Researcher: A methionine in a loop, next to an aspartate, marks the site on our target, the Ltp-like HTH region domain-containing protein of Lactobacillus sp. XA3, a putative host cell surface-exposed lipoprotein. The binder is a nanobody, numbered sequentially rather than by an antibody scheme.

Target: MKHLNVKWNKMALKQAKSYAKDMICSKKVLRDRLTQSVSDGGSAYTAAQAQFAVKNLKVNWNKNALEEAKSLKRQGNSRSFIEQALKKSEYSYEKSEIDYAMKNLK

Starting nanobody: EVQLVESGGGLVQAGGSLRLSCVASGITSEYGRLAWYRQPPGNERDWVATIEYGFTRYADSVKGRFTVSRDNAKNTLYLQMNSLEPEDTATYYCWDRYEGIWGQGTLVTVSS

The two are predicted to dock like this:
Amino acid sequence: MKHLNVKWNKMALKQAKSYAKDMICSKKVLRDRLTQSVSDGGSAYTAAQAQFAVKNLKVNWNKNALEEAKSLKRQGNSRSFIEQALKKSEYSYEKSEIDYAMKNLK
Amino acid sequence: EVQLVESGGGLVQAGGSLRLSCVASGITSEYGRLAWYRQPPGNERDWVATIEYGFTRYADSVKGRFTVSRDNAKNTLYLQMNSLEPEDTATYYCWDRYEGIWGQGTLVTVSS
Repeated sequence: MKHLNVKWNKMALKQAKSYAKDMICSKKVLRDRLTQSVSDGGSAYTAAQAQFAVKNLKVNWNKNALEEAKSLKRQGNSRSFIEQALKKSEYSYEKSEIDYAMKNLK
Repeated sequence: EVQLVESGGGLVQAGGSLRLSCVASGITSEYGRLAWYRQPPGNERDWVATIEYGFTRYADSVKGRFTVSRDNAKNTLYLQMNSLEPEDTATYYCWDRYEGIWGQGTLVTVSS
């Protein structure tokens, strides 16, 4: 049991590293990709395996929120729109990450 | 320069189906994020669905009813909309994250 759990957790983390290399996203979106079916472009890990992977992933989630905020600003969106968008289900950033992004958004 | 052109909107009765298309002119990243948004009359633009590197995601209100897909050979993004309801009435826009551009929109009206 412990051997199998360690193996699956390690595999989920390796997959999470690969996804994080290709996508700038929030923790929730990355967990969703790890758990979604293969036919929907995910990896079909359990919620627990995905949680382990994201918890142990070395990604600057604040920087990701800022990068997505910058992209939204380049498209002409207001600060109010950007702040609300980062919170909504498409982006799903946490309050602290959104606060960081909005503080550092030029 | 890349431009996006939506089509396939129209009037449909509740319970019906429509397929929207968004054709990109120019070169787009086959792995970049493309999305559908909709703007109901008098309301803000809402996210509907996204596809990025084959990874599809949907707003809760459309899960199980709408399917986003992409044909890279035709530079076309699709939205298959099934089991349509009056609350799906909106102008539907496609969006290309890489280019930071929107299409002009296509109107979908769902009558009871």

How do they meet?

Modeller: None of these binders has been made or assayed, so structures and outcomes alike are predictions. The nanobody's CDR2 lies against that methionine, target M23, and its neighbours. CDR1 and CDR3 reach target E68, while framework residues Y37 and W47 meet target E90.

Researcher: Each variant builds on the running best, initially this design. What does R33L/G54P do?

Modeller: The modelled interface deteriorates sharply, leaving no reliable pose. Binder R33 in CDR1 makes a salt bridge with target E68 and a hydrogen bond to the target I24 backbone, and leucine's side chain can do neither. Proline may also distort CDR2.

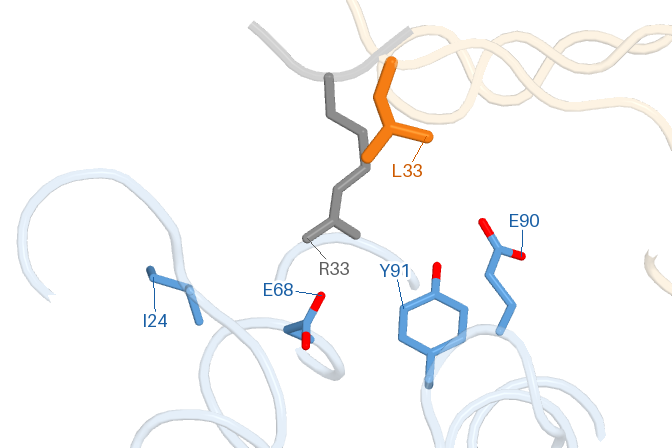
R33L near target I24 and E68, with the old side chain gray, the new one orange and target residues blue. Here and below, any dashes link polar atoms that lie close in one sampled model; the text follows the consensus of the predictions, so the two can differ.

Researcher: And R33H/F55R?

Modeller: It is a far poorer predicted binder, with no dependable placement. Histidine is shorter than arginine and mostly neutral. Binder F55 rests against target M23, V29, D32, R33 and Q36, where a flexible cation may be a poor substitute for a ring.

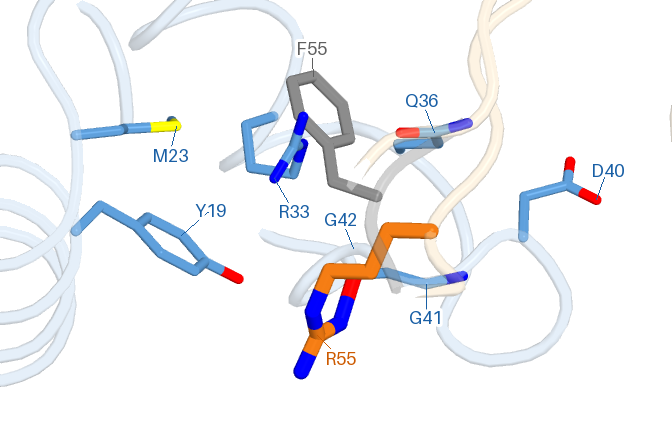
F55R among target M23, R33 and Q36.

Researcher: What about T56I/G100S?

Modeller: It comes out about level in the prediction and is not kept. Binder position 56 still hydrogen bonds to target Q36 and D40 through its backbone, which isoleucine also supplies. In CDR3, G100's faint contact with target Q75 disappears, as do the hydrogen bonds from binder R33 to target I24 and binder W95 to Q75.

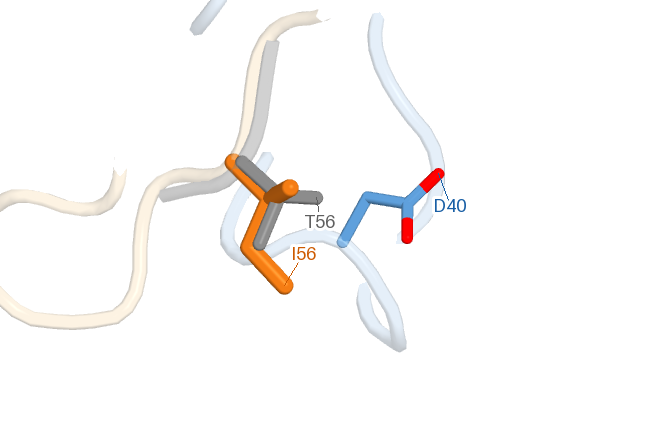
T56I beside target D40.

Researcher: How does Y53N/F55R fare?

Modeller: It is computed to be strongly unfavorable, and its pose is uncertain. Binder Y53 normally leans on target D22, so removing its ring along with that of F55 probably strips much of CDR2's packing surface.

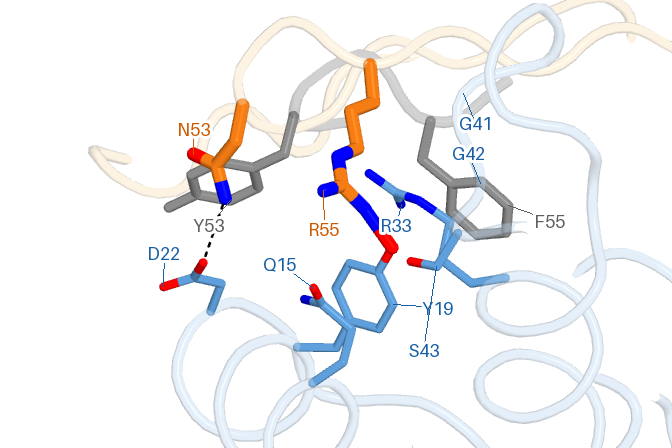
Y53N/F55R near target Y19, D22 and R33.

Researcher: And T56N/R57H?

Modeller: That falls far behind in the prediction, without a trustworthy pose. Binder R57 lies along target V29 and E90 and hydrogen bonds to the target backbone at S89 and E90. Histidine probably cannot span that distance, though asparagine may contribute to the loss.

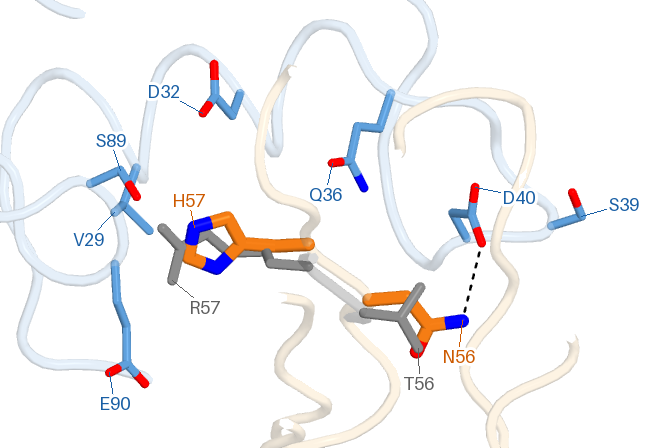
T56N/R57H near target V29, D40, S89 and E90.

Researcher: What happens with Y53A/F55R?

Modeller: The modelled interface deteriorates severely, and no clear pose emerges. Alanine offers target D22 little to lean on, and the F55 ring is again missing from target M23. Since arginine accompanies both Y53N and Y53A, their effects remain entangled.

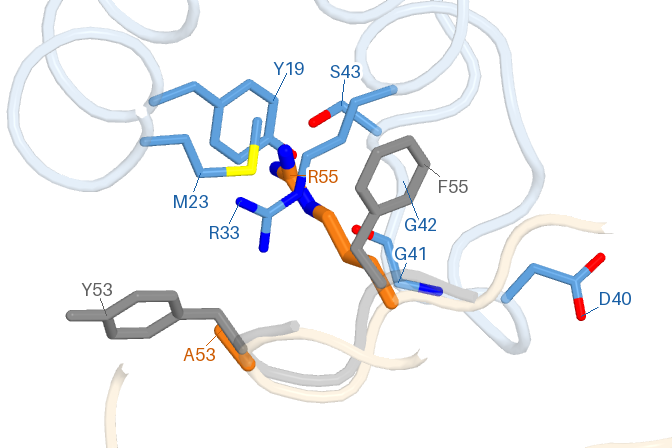
Y53A/F55R laid onto the earlier design's pose, near target M23 and R33.

Researcher: What about L34M/Y98D?

Modeller: This is a better predicted binder and becomes the running best. Neither position, in CDR1 and CDR3 respectively, touches the target consistently before or after, so the contacts do not explain the gain.

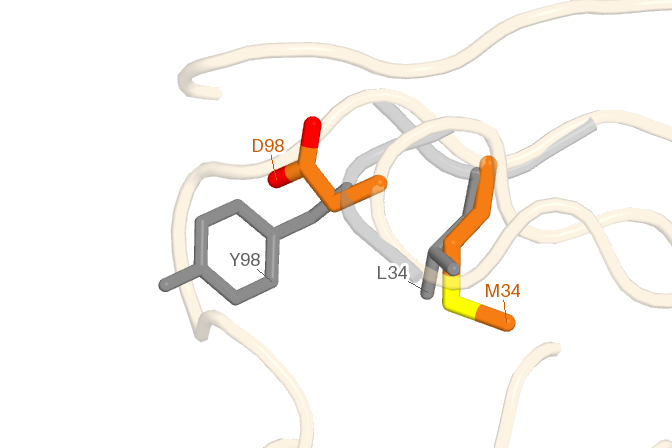
L34M/Y98D, with no target residue close enough to draw.

Researcher: On that background, what does T56S/R57T do?

Modeller: It comes out far behind in the prediction and cannot be placed reliably. Serine retains a hydroxyl that could bond to target D40 as T56 does. The likelier problem is threonine at 57, too short to reach the target backbone at S89 and E90.

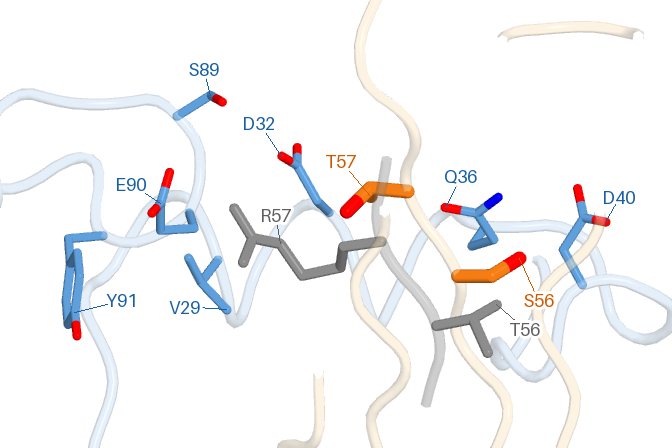
T56S/R57T near target D40, S89 and E90.

Researcher: And G54A/F55I?

Modeller: The pair is computed to be highly unfavorable, with the pose unresolved. Binder G54 just brushes target D40 and G41, and an added methyl might crowd them or strain the loop. Branched isoleucine may also fit badly where the flat F55 ring sits.

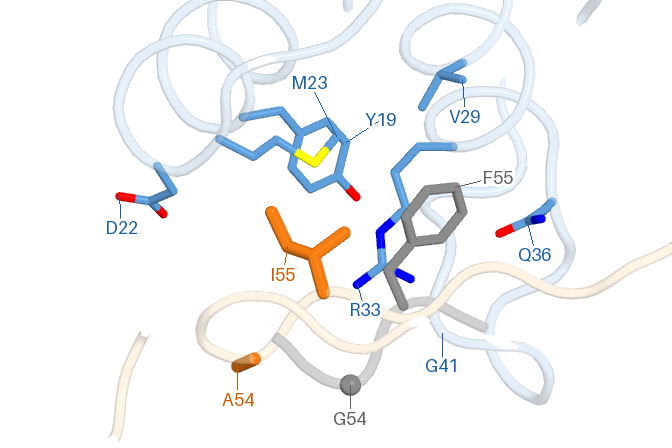
G54A/F55I near target M23, V29, R33 and G41.

Researcher: How about E52Y/R57A?

Modeller: It is a much poorer predicted binder, lacking a credible pose. Alanine cannot make the side-chain hydrogen bonds of binder R57, and tyrosine may be too bulky where binder E52 meets target M23.

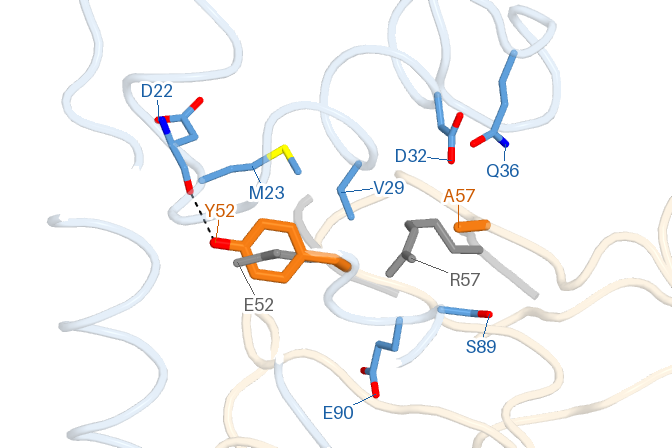
E52Y/R57A near target M23, V29 and E90.

Researcher: What does T50D/G100N give?

Modeller: The modelled interface deteriorates greatly, and placement becomes uncertain. Binder T50 only grazes target E90, as G100 does target Q75. Aspartate near E90 could introduce charge repulsion, though this variant does not isolate it.

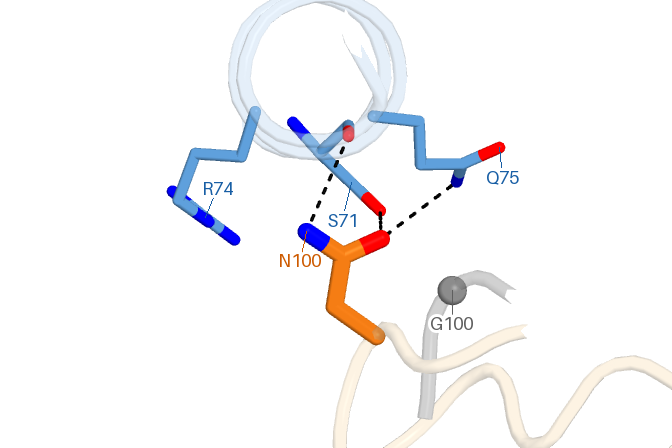
G100N near target S71, R74 and Q75.

Researcher: And Y31S/G100S?

Modeller: It comes out ahead in the prediction, so both edits join L34M/Y98D in the running best. Binder position 31 has no lasting target contact either way. The light touch of position 100 on target Q75 goes, along with binder W95's hydrogen bond to it, which leaves the gain unexplained.

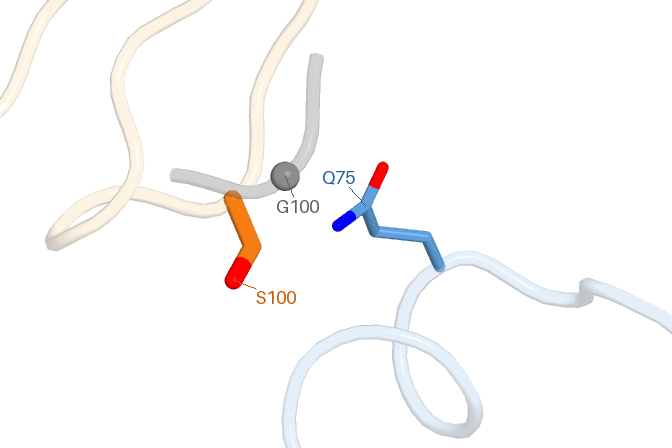
G100S beside target Q75.

Researcher: What about Y53L/F55H?

Modeller: That is computed to be very unfavorable, with no convincing pose. Leucine changes the shape facing target D22, while histidine offers target M23 and V29 a smaller, more polar ring. Either could loosen the packing.

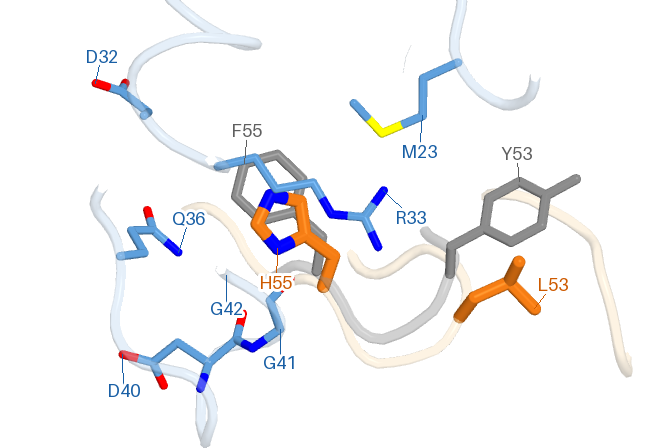
Y53L/F55H laid onto the earlier design's pose, near target M23, R33 and Q36.

Researcher: How does G54A/R57S do?

Modeller: It lands far behind in the prediction, its pose in doubt. In the running best, binder R57 rests on target V29 and bonds to the target E90 backbone. Serine probably reaches neither, and losing glycine's flexibility may add to the cost.

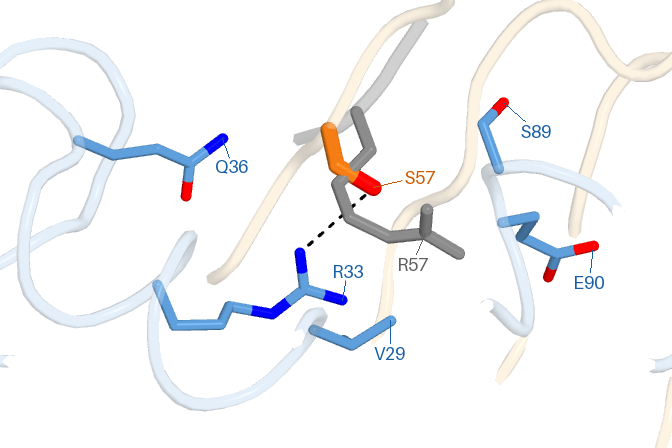
R57S near target V29, S89 and E90.

Researcher: And F55W/T56V?

Modeller: It is a far poorer predicted binder, although it retains a pose. Tryptophan keeps most of the packing, trades target D32 for G41 and hydrogen bonds to target Q36. However, binder V56 loses the backbone bonds to target Q36 and D40, hardly meeting them. Since the similarly branched isoleucine keeps those bonds, the larger ring may be displacing the loop.

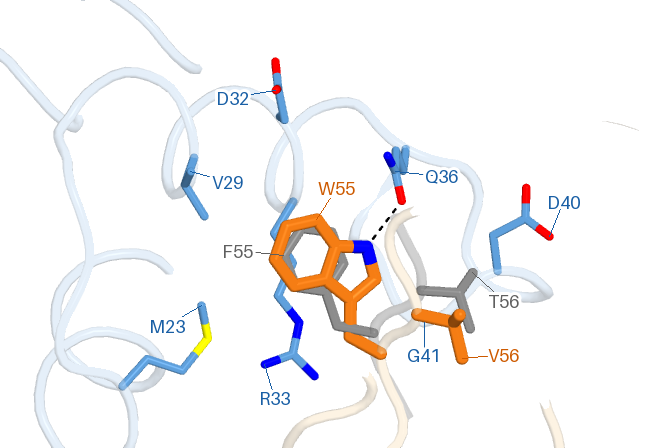
F55W/T56V near target M23, Q36, D40 and G41.

Researcher: What happens with T56I/W95F?

Modeller: The modelled interface deteriorates. Binder I56 keeps its backbone bonds, F95 still lies against target Q75, and binder R97 regains a salt bridge with target E68 that the running best lacks. But binder R33 loses its links to target I24 and E68, and the binder Y53 backbone loses its bond to target R33. That suggests a shift spreading beyond the edited positions.

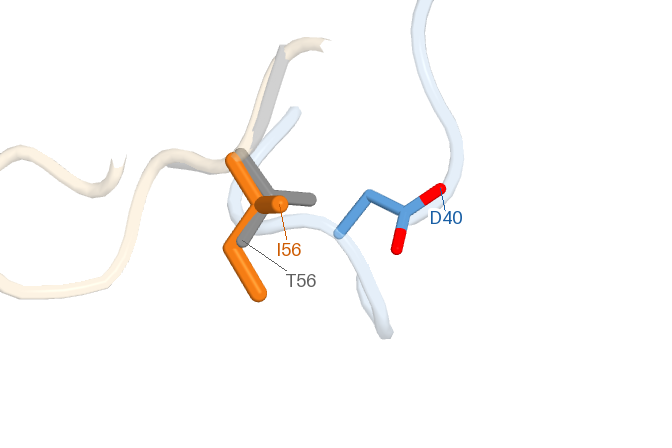
T56I next to target D40.

Researcher: How does F55Q/R57I fare?

Modeller: It is computed to be strongly unfavorable, with no settled pose. Glutamine removes the ring covering target M23 and V29, and isoleucine's side chain cannot hydrogen bond to the target E90 backbone. Either loss could be responsible.

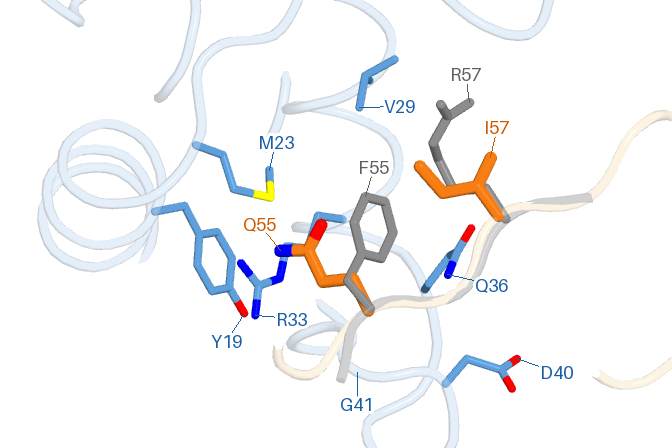
F55Q/R57I laid onto the earlier design's pose, near target M23, V29 and R33.

Researcher: What about R33K/F55Y?

Modeller: It comes out behind in the prediction. Lysine preserves the salt bridge with target E68 but not the bond to the target I24 backbone, perhaps for lack of arginine's forked tip. Tyrosine adds a hydrogen bond to the target R33 backbone but gives up packing against target V29 and D32, and binder T56 loses its bond to target Q36.

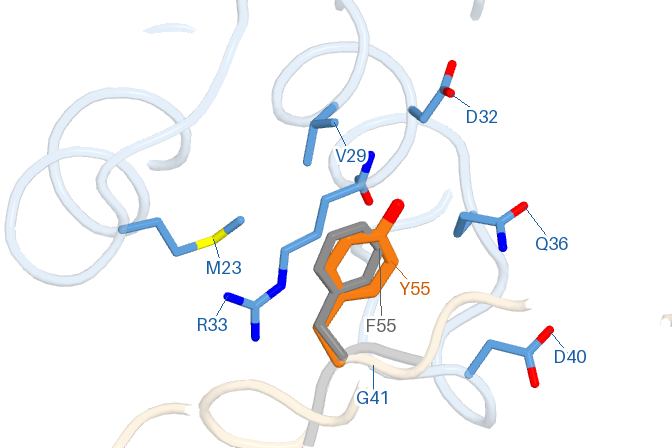
F55Y near target M23, D32, R33 and Q36.

Researcher: And E30S/F55Y?

Modeller: The modelled interface improves, and both edits are kept. Binder Y55 again rests on target M23, R33 and Q36 and bonds to the R33 backbone, while the packing on target V29 and D32 and binder T56's bond to Q36 are again lost. Binder position 30 makes no stable contact before or after, but binder W95 recovers its hydrogen bond to target Q75, and binder R97 its salt bridge with target E68. The contrast suggests that R33K is costly, although F55Y cannot be credited apart from E30S.

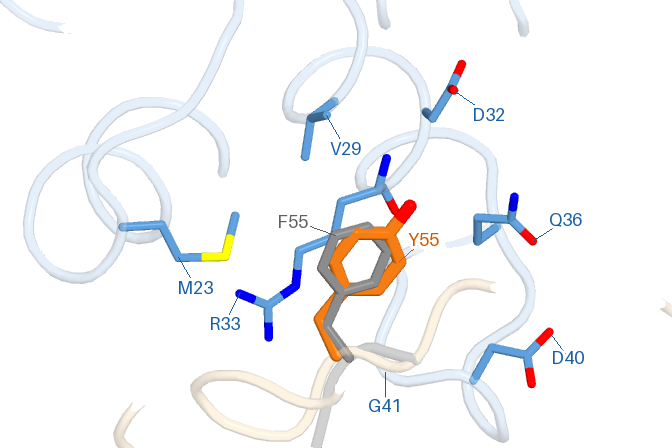
F55Y among target M23, V29, R33 and Q36.

Researcher: Which design is best overall?

Modeller: The one carrying E30S/Y31S/L34M/F55Y/Y98D/G100S. It is a far better predicted binder than the start, with a confidently modelled interface.

Final nanobody: EVQLVESGGGLVQAGGSLRLSCVASGITSSSGRMAWYRQPPGNERDWVATIEYGYTRYADSVKGRFTVSRDNAKNTLYLQMNSLEPEDTATYYCWDRDESIWGQGTLVTVSS

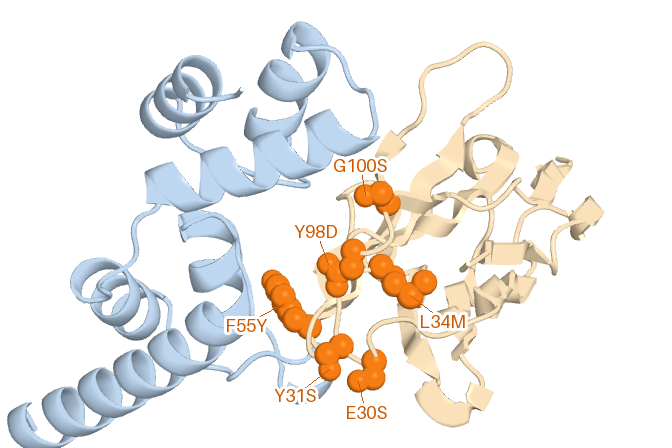
The final complex, with the target pale blue, the binder pale orange and changed side chains as orange spheres.

Researcher: What does this target want from a binder?

Modeller: The predictions favor aromatic rings at binder positions 53 and 55, covering target D22, M23, R33 and Q36, with phenylalanine or tyrosine at 55. They favor long, hydrogen-bonding arginines at binder 33, for target I24 and E68, and at binder 57, for target V29 and E90. Binder 56 holds target D40 largely through its backbone. Support comes from binder Y37 and W47 at target E90, W95 at target Q75 and R97 at target E68.

They argue against shortening binder R33 or R57, replacing G54, putting a charged, smaller or bicyclic side chain at 55, or adding an acid near target E90, though each lesson rests on paired edits. Apart from F55Y, the retained edits lie where the binder has little or no target contact, so the predictions favor conserving the core while varying its surroundings.